The target is NCS_11907, a UPF0201 family protein from the archaeal group Nitrososphaerota. Its binding site is a patch of two helices and their neighboring loops, mixing charged and nonpolar side chains.

Target sequence: MDELKIPNVVCKIEVYAAVNPSEDPDKVRLAVSHVILETDYQYKEGSIKATSNQLNSLVKIQETIKKHRTNKIYRRQMRFNTKGDTTWFYLNKQAAFVDVIAACEEAEESAMGPIKVILHSKDLDKVVDWLAPEMTE

Starting 65-residue minibinder: SEIEELAEENGLDPTAVKILRAALKGPPKYRRNAEEFLEELRKHRGDPKKAKKAEEEFNEALMSP

The binder initially reached this site with its second, third and fourth helices and its tail. Its Met63 sat among the target's Glu23, Lys27, Val28, Gln94, Phe97 and Met112, with a backbone hydrogen bond to Asp24. Every swap below was made in the binder, on the best design so far, called the current lead. All structures and binding outcomes were computed, and none was measured.

## Step 1

With N59E, A61V and P65W, the predicted interaction suffered badly. In the binder's fourth helix, Asn59 had rested against the target's Gln94 and Ala61 had grazed Lys27, while the terminal Pro65 lay on Asp24. The variant had no reliable pose, so added charge and added bulk both remained suspects.

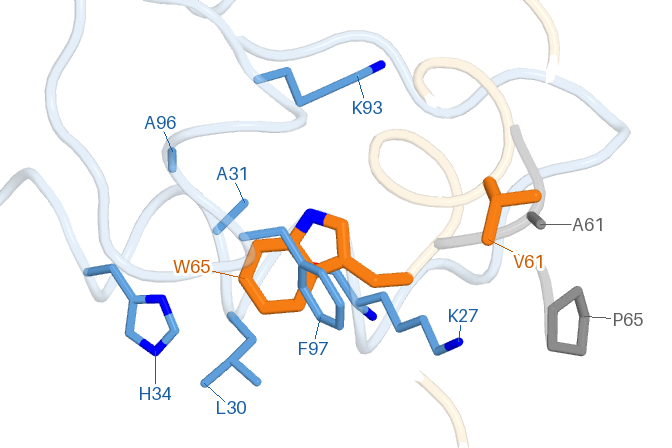
P65W and A61V overlaid on the earlier pose near target Lys27 and Phe97, with old side chains gray, new ones orange and target residues blue. These views use one predicted model apiece and draw its polar contacts as dashes; the description keeps to bonds found in a majority of the models.

## Step 2

With I19Q, Y30R and E60P, the binder was predicted to bind far less tightly. Its Ile19 had contacted the target's Gln94 and Ala95, Tyr30 had met Lys27 and Phe97, and Glu60 had hydrogen-bonded to Ser22. No dependable pose emerged. Proline may have disrupted the fourth helix, or arginine may have been repelled by target Lys27.

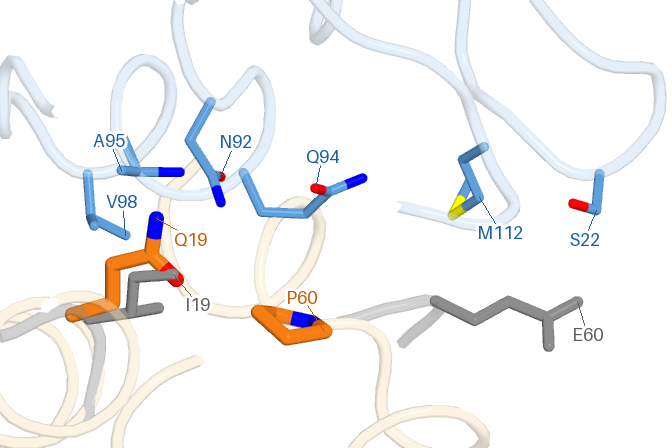
I19Q and E60P overlaid on the earlier pose, with target Ser22, Gln94, Ala95 and Met112.

## Step 3

Carrying K18T, M63D and S64Q, the binder was severely impaired in modelled binding. Its Lys18 had leaned on target Val100, and the Ser64 backbone had bonded to Lys27. The variant could not be placed confidently. M63D was a plausible culprit, putting a short acid where methionine had nestled near target Glu23 and Asp24.

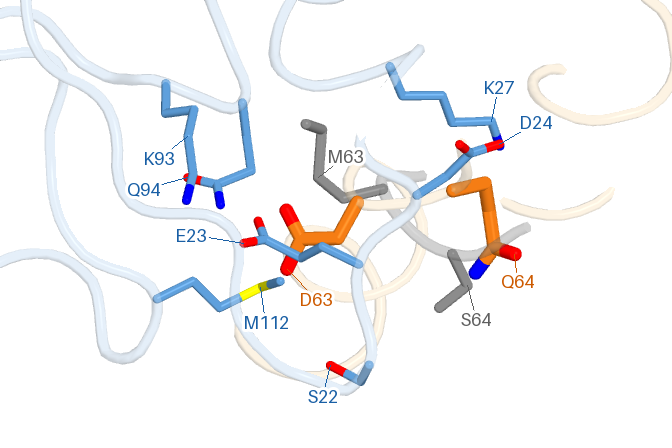
M63D and S64Q overlaid on the earlier pose, with target Glu23, Asp24 and Lys27.

## Step 4

I19L, N59S and M63R added up to a large predicted setback, with no trustworthy pose. The first two reshaped side chains that had touched target Gln94. The third put a positive charge beside target Lys27 and Phe97. Together with the previous step, this suggested that position 63 disliked either charge, though neither swap was tested alone.

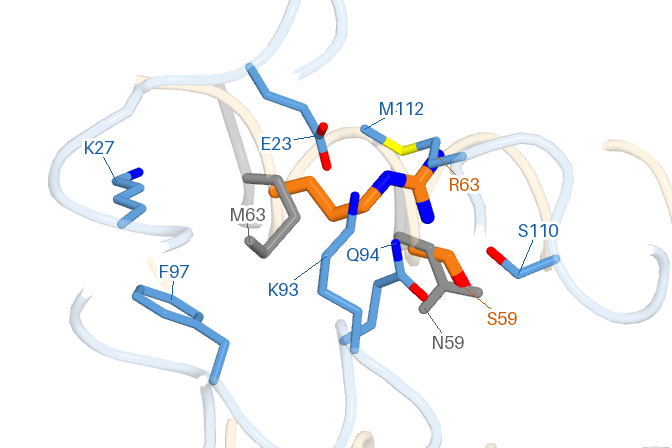
M63R and N59S overlaid on the earlier pose, with target Lys27, Gln94 and Phe97.

## Step 5

Under I19N, Y30V and E60L, the computed interaction deteriorated sharply, and the pose was uncertain. Asparagine made the binder's contact point with target Ala95 polar, valine removed the ring beside Phe97, and leucine could not supply Glu60's side-chain hydrogen bond to target Ser22.

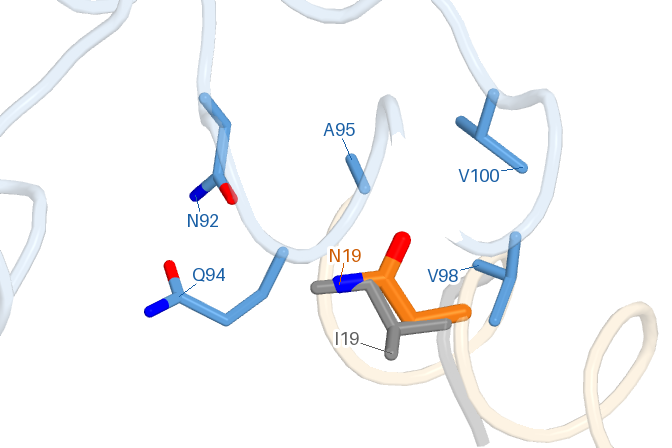
I19N with target Gln94, Ala95 and Val98.

## Step 6

With E60D, A61M and S64Q, the binder appeared in the model to bind less tightly. Its shorter Asp60 lost the hydrogen bond to target Ser22 and only brushed Met112, which binder Met63 also stopped contacting. Binder Met61 still just grazed target Lys27, and Gln64 kept its backbone bond there. The shorter reach at 60 may have explained the decline.

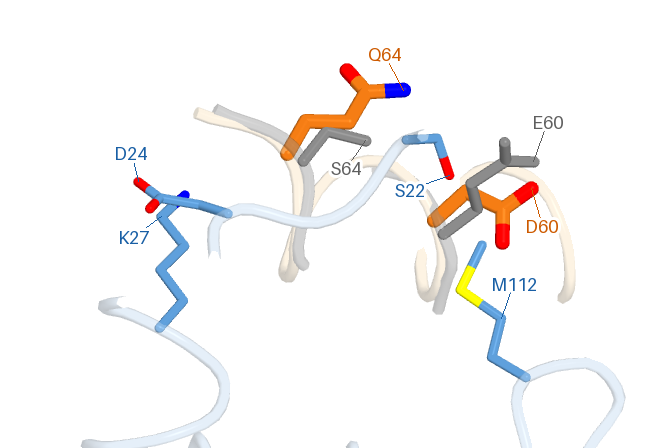
S64Q and E60D with target Ser22, Asp24, Lys27 and Met112.

## Step 7

Carrying K18L, N59Q and L62N, the binder was predicted to be greatly weakened. The swaps altered side chains lying on target Val100 and Gln94, along with binder Leu62, whose backbone had bonded to target Lys27. Asparagine supports helices less well than leucine, which might have mattered, but there was no credible pose to inspect.

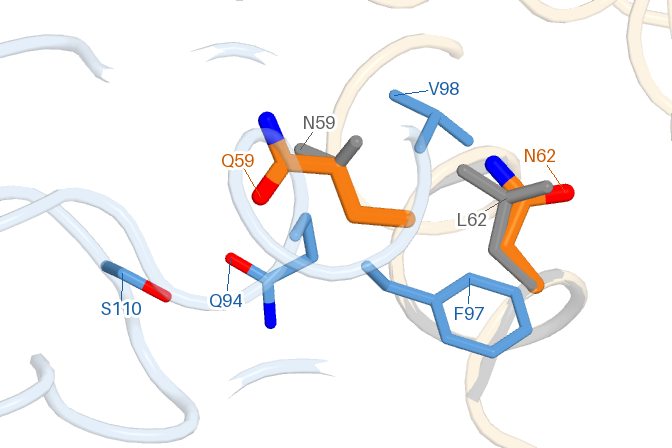
L62N and N59Q overlaid on the earlier pose, with target Gln94, Phe97 and Val98.

## Step 8

N59Q, A61T and L62P brought a major computed setback. All three lay near the end of the binder's fourth helix, which had met target Gln94 and Lys27. Proline lacks the amide hydrogen a helix needs, so it may have distorted this stretch. The pose was again unresolved.

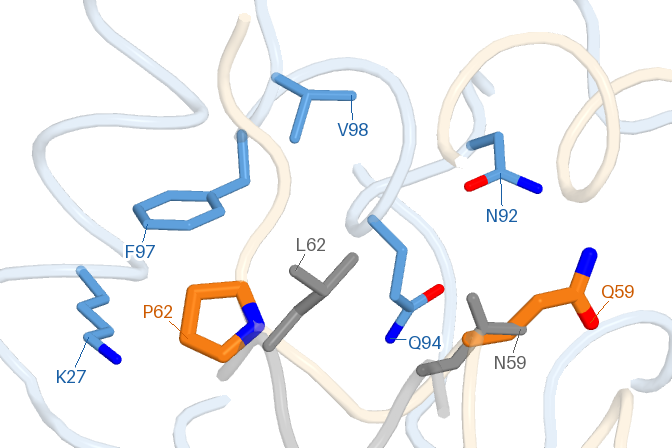
L62P and N59Q overlaid on the earlier pose, with target Lys27, Gln94 and Phe97.

## Step 9

The modelled interaction suffered heavily with K18S, I19W and N59R, leaving no convincing pose. Serine removed most of the chain that had reached target Val100, while tryptophan and arginine brought much larger groups toward Gln94. Crowding was one possible cause.

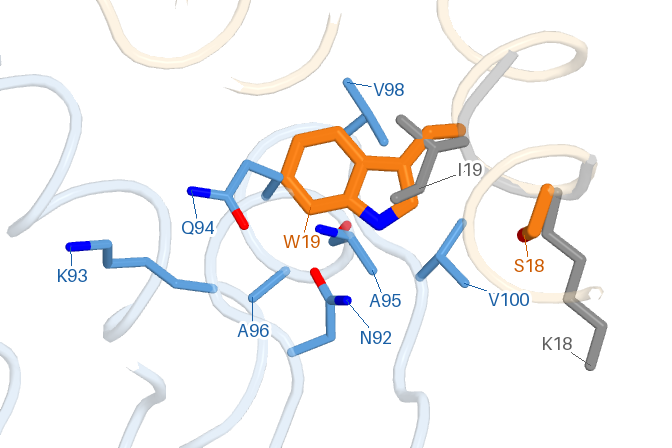
I19W and K18S overlaid on the earlier pose, with target Gln94, Ala95 and Val100.

## Step 10

With T15I, A22S and L62F, the binder was expected to hold the target much less tightly. Its Thr15 had sat on the target's Asn92 and Ala102, and its Ala22 on Val98. Serine brought a hydroxyl to that nonpolar contact and the other swaps added bulk, but without a reliable pose the cause stayed open.

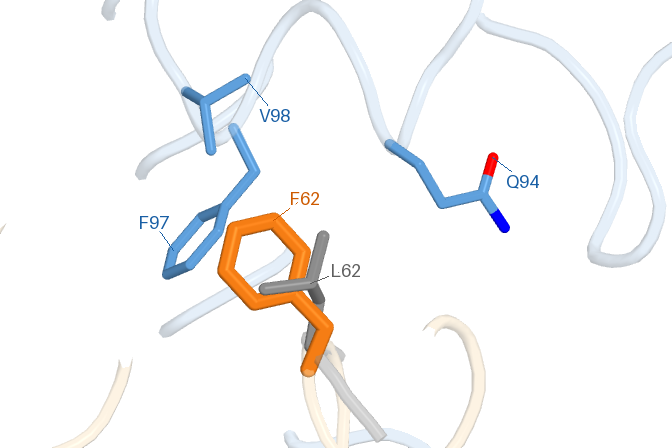
L62F with target Gln94, Phe97 and Val98.

## Step 11

Carrying T15V, Y30W and P65F, the binder was impaired in predicted binding. Its Val15 kept target Ala102 but lost Asn92, and Trp30 touched Phe97 and Val98 instead of Lys27 and Phe97. Binder Phe65 spread across target Ser22 through Pro25, while Met63 lost Met112. Broader contact at the tail was evidently not enough.

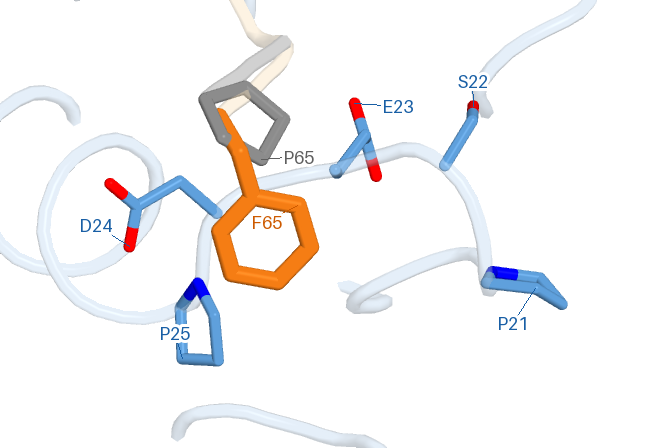
P65F with target Ser22, Glu23, Asp24 and Pro25.

## Step 12

T15V, Y30N and N59V gave a predicted improvement, and this variant became the current lead. Binder Val15 held target Asn92 and Ala102, and Val59 stayed on Gln94, each replacing a polar group with a compact nonpolar one. Binder Asn30 only skimmed target Phe97 and Val98, while Leu62 gained contact with Phe97. Removing the tyrosine may have made room for that, though no swap could be credited alone.

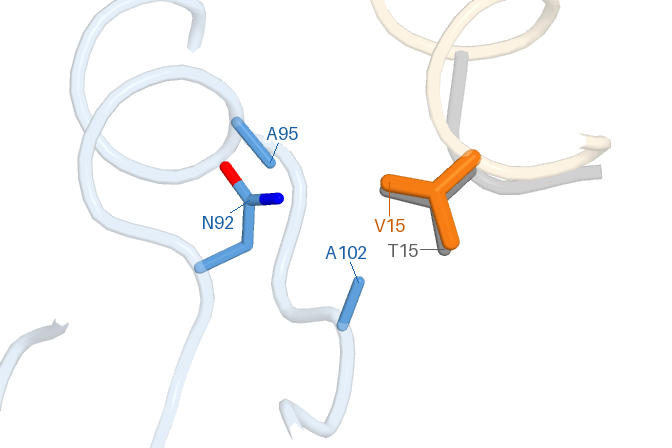
T15V with target Asn92, Ala95 and Ala102.

## Step 13

With A23Q, K29N and L62I, the predicted interaction fell well below the current lead's. Binder Gln23 newly reached target Val98, and Asn29 removed a positive charge from beside Lys27. Binder Ile62 kept leucine's contacts and added Gln94. These changes looked harmless and did not explain the loss.

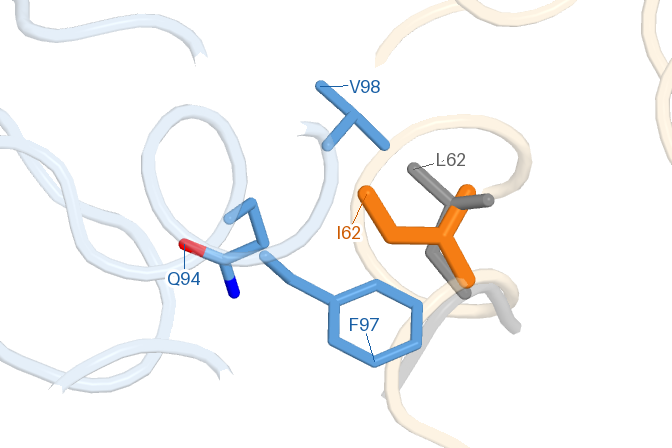
L62I with target Gln94, Phe97 and Val98.

## Step 14

With A23K, N30F and V59L, the binder appeared far weaker in the model. Its Lys23 touched target Val98, Phe30 made no lasting contact, and Leu59 traded packing on Gln94 for a backbone hydrogen bond. Binder Lys29 no longer sat near target Lys27. Three larger side chains may have shifted the fit.

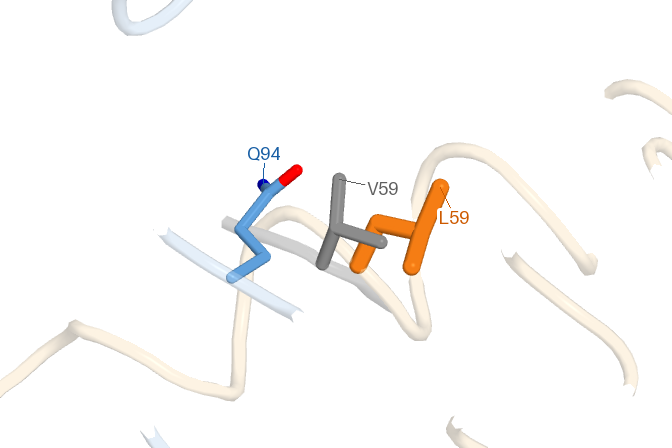
V59L with target Gln94.

## Step 15

Carrying K29E, N30F and V59F, the binder was strongly impaired in computed binding. Its Glu29 formed a salt bridge with target Lys27, Phe30 lay against Phe97 and Val98, and Phe59 stayed on Gln94. Binder Leu62 gained target Val98, while Met63 exchanged Gln94 for Lys93. The rings may have nudged the fourth helix, outweighing any help from the charge pair.

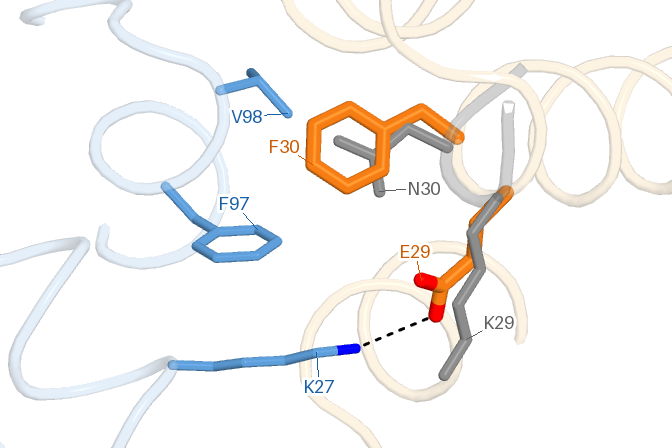
N30F and K29E with target Lys27, Phe97 and Val98.

## Step 16

K29E, P48K and S64A produced a predicted improvement and were carried forward. Binder Glu29 turned a like-charge encounter with target Lys27 into a salt bridge, this time with Asn30 and Val59 retained. Binder Ala64 kept the backbone bond to Lys27, which needed no serine hydroxyl. Position 48 made no steady target contact with either side chain. The salt bridge was the likeliest contributor, but it was not isolated.

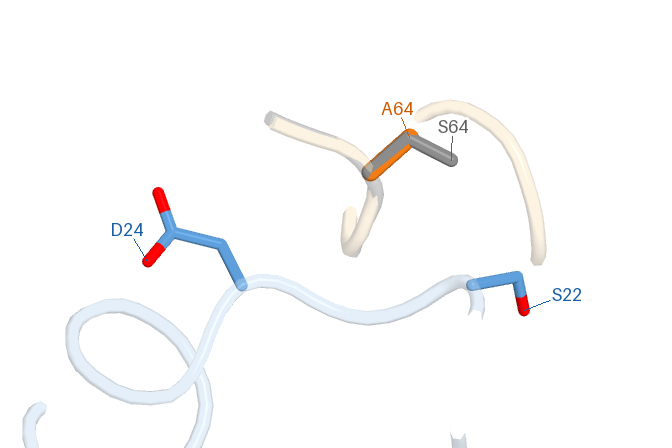
S64A with target Ser22 and Asp24.

## What the target wanted

The best design combined T15V, K29E, Y30N, P48K, N59V and S64A. It had a confidently modelled interface and was predicted to bind far better than the start.

Final sequence: SEIEELAEENGLDPVAVKILRAALKGPPENRRNAEEFLEELRKHRGDKKKAKKAEEEFVEALMAP

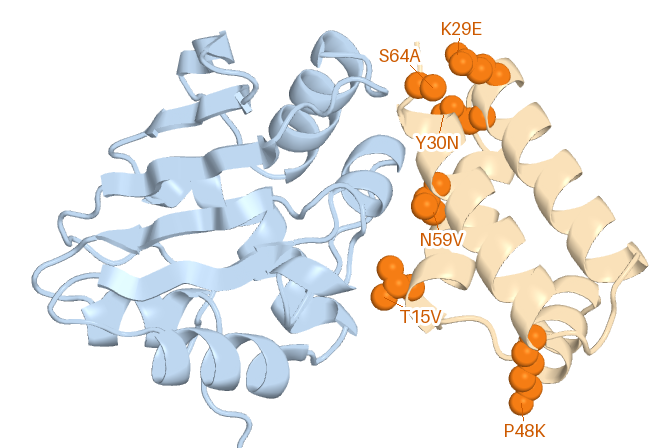
The final complex, with the target pale blue, the binder pale orange and side chains that differ from the start as orange spheres.

The predictions favored an interface built around binder Met63, tucked among the target's Glu23, Lys27, Val28, Gln94 and Phe97. Binder Leu62 lay on target Phe97 and a compact Val59 on Gln94, with Glu60 reaching Met112. Target Lys27 was best served by an acid at binder position 29 and backbone hydrogen bonds from 62 and 64.

On the second helix, the favored design placed Val15 on target Ala102, the long chain of Lys18 on Val100, Ile19 across Gln94, Ala95 and Val98, and a small Ala22 on Val98. Binder position 30 needed little contact, and asparagine sufficed.

The predictions argued against charge at binder position 63, proline at 60 or 62, replacing Ile19, and bulky additions at 23, 30, 59 or 65. Since swaps always came in groups, these cautions were inferences, but extra contacts alone repeatedly failed to improve predicted binding.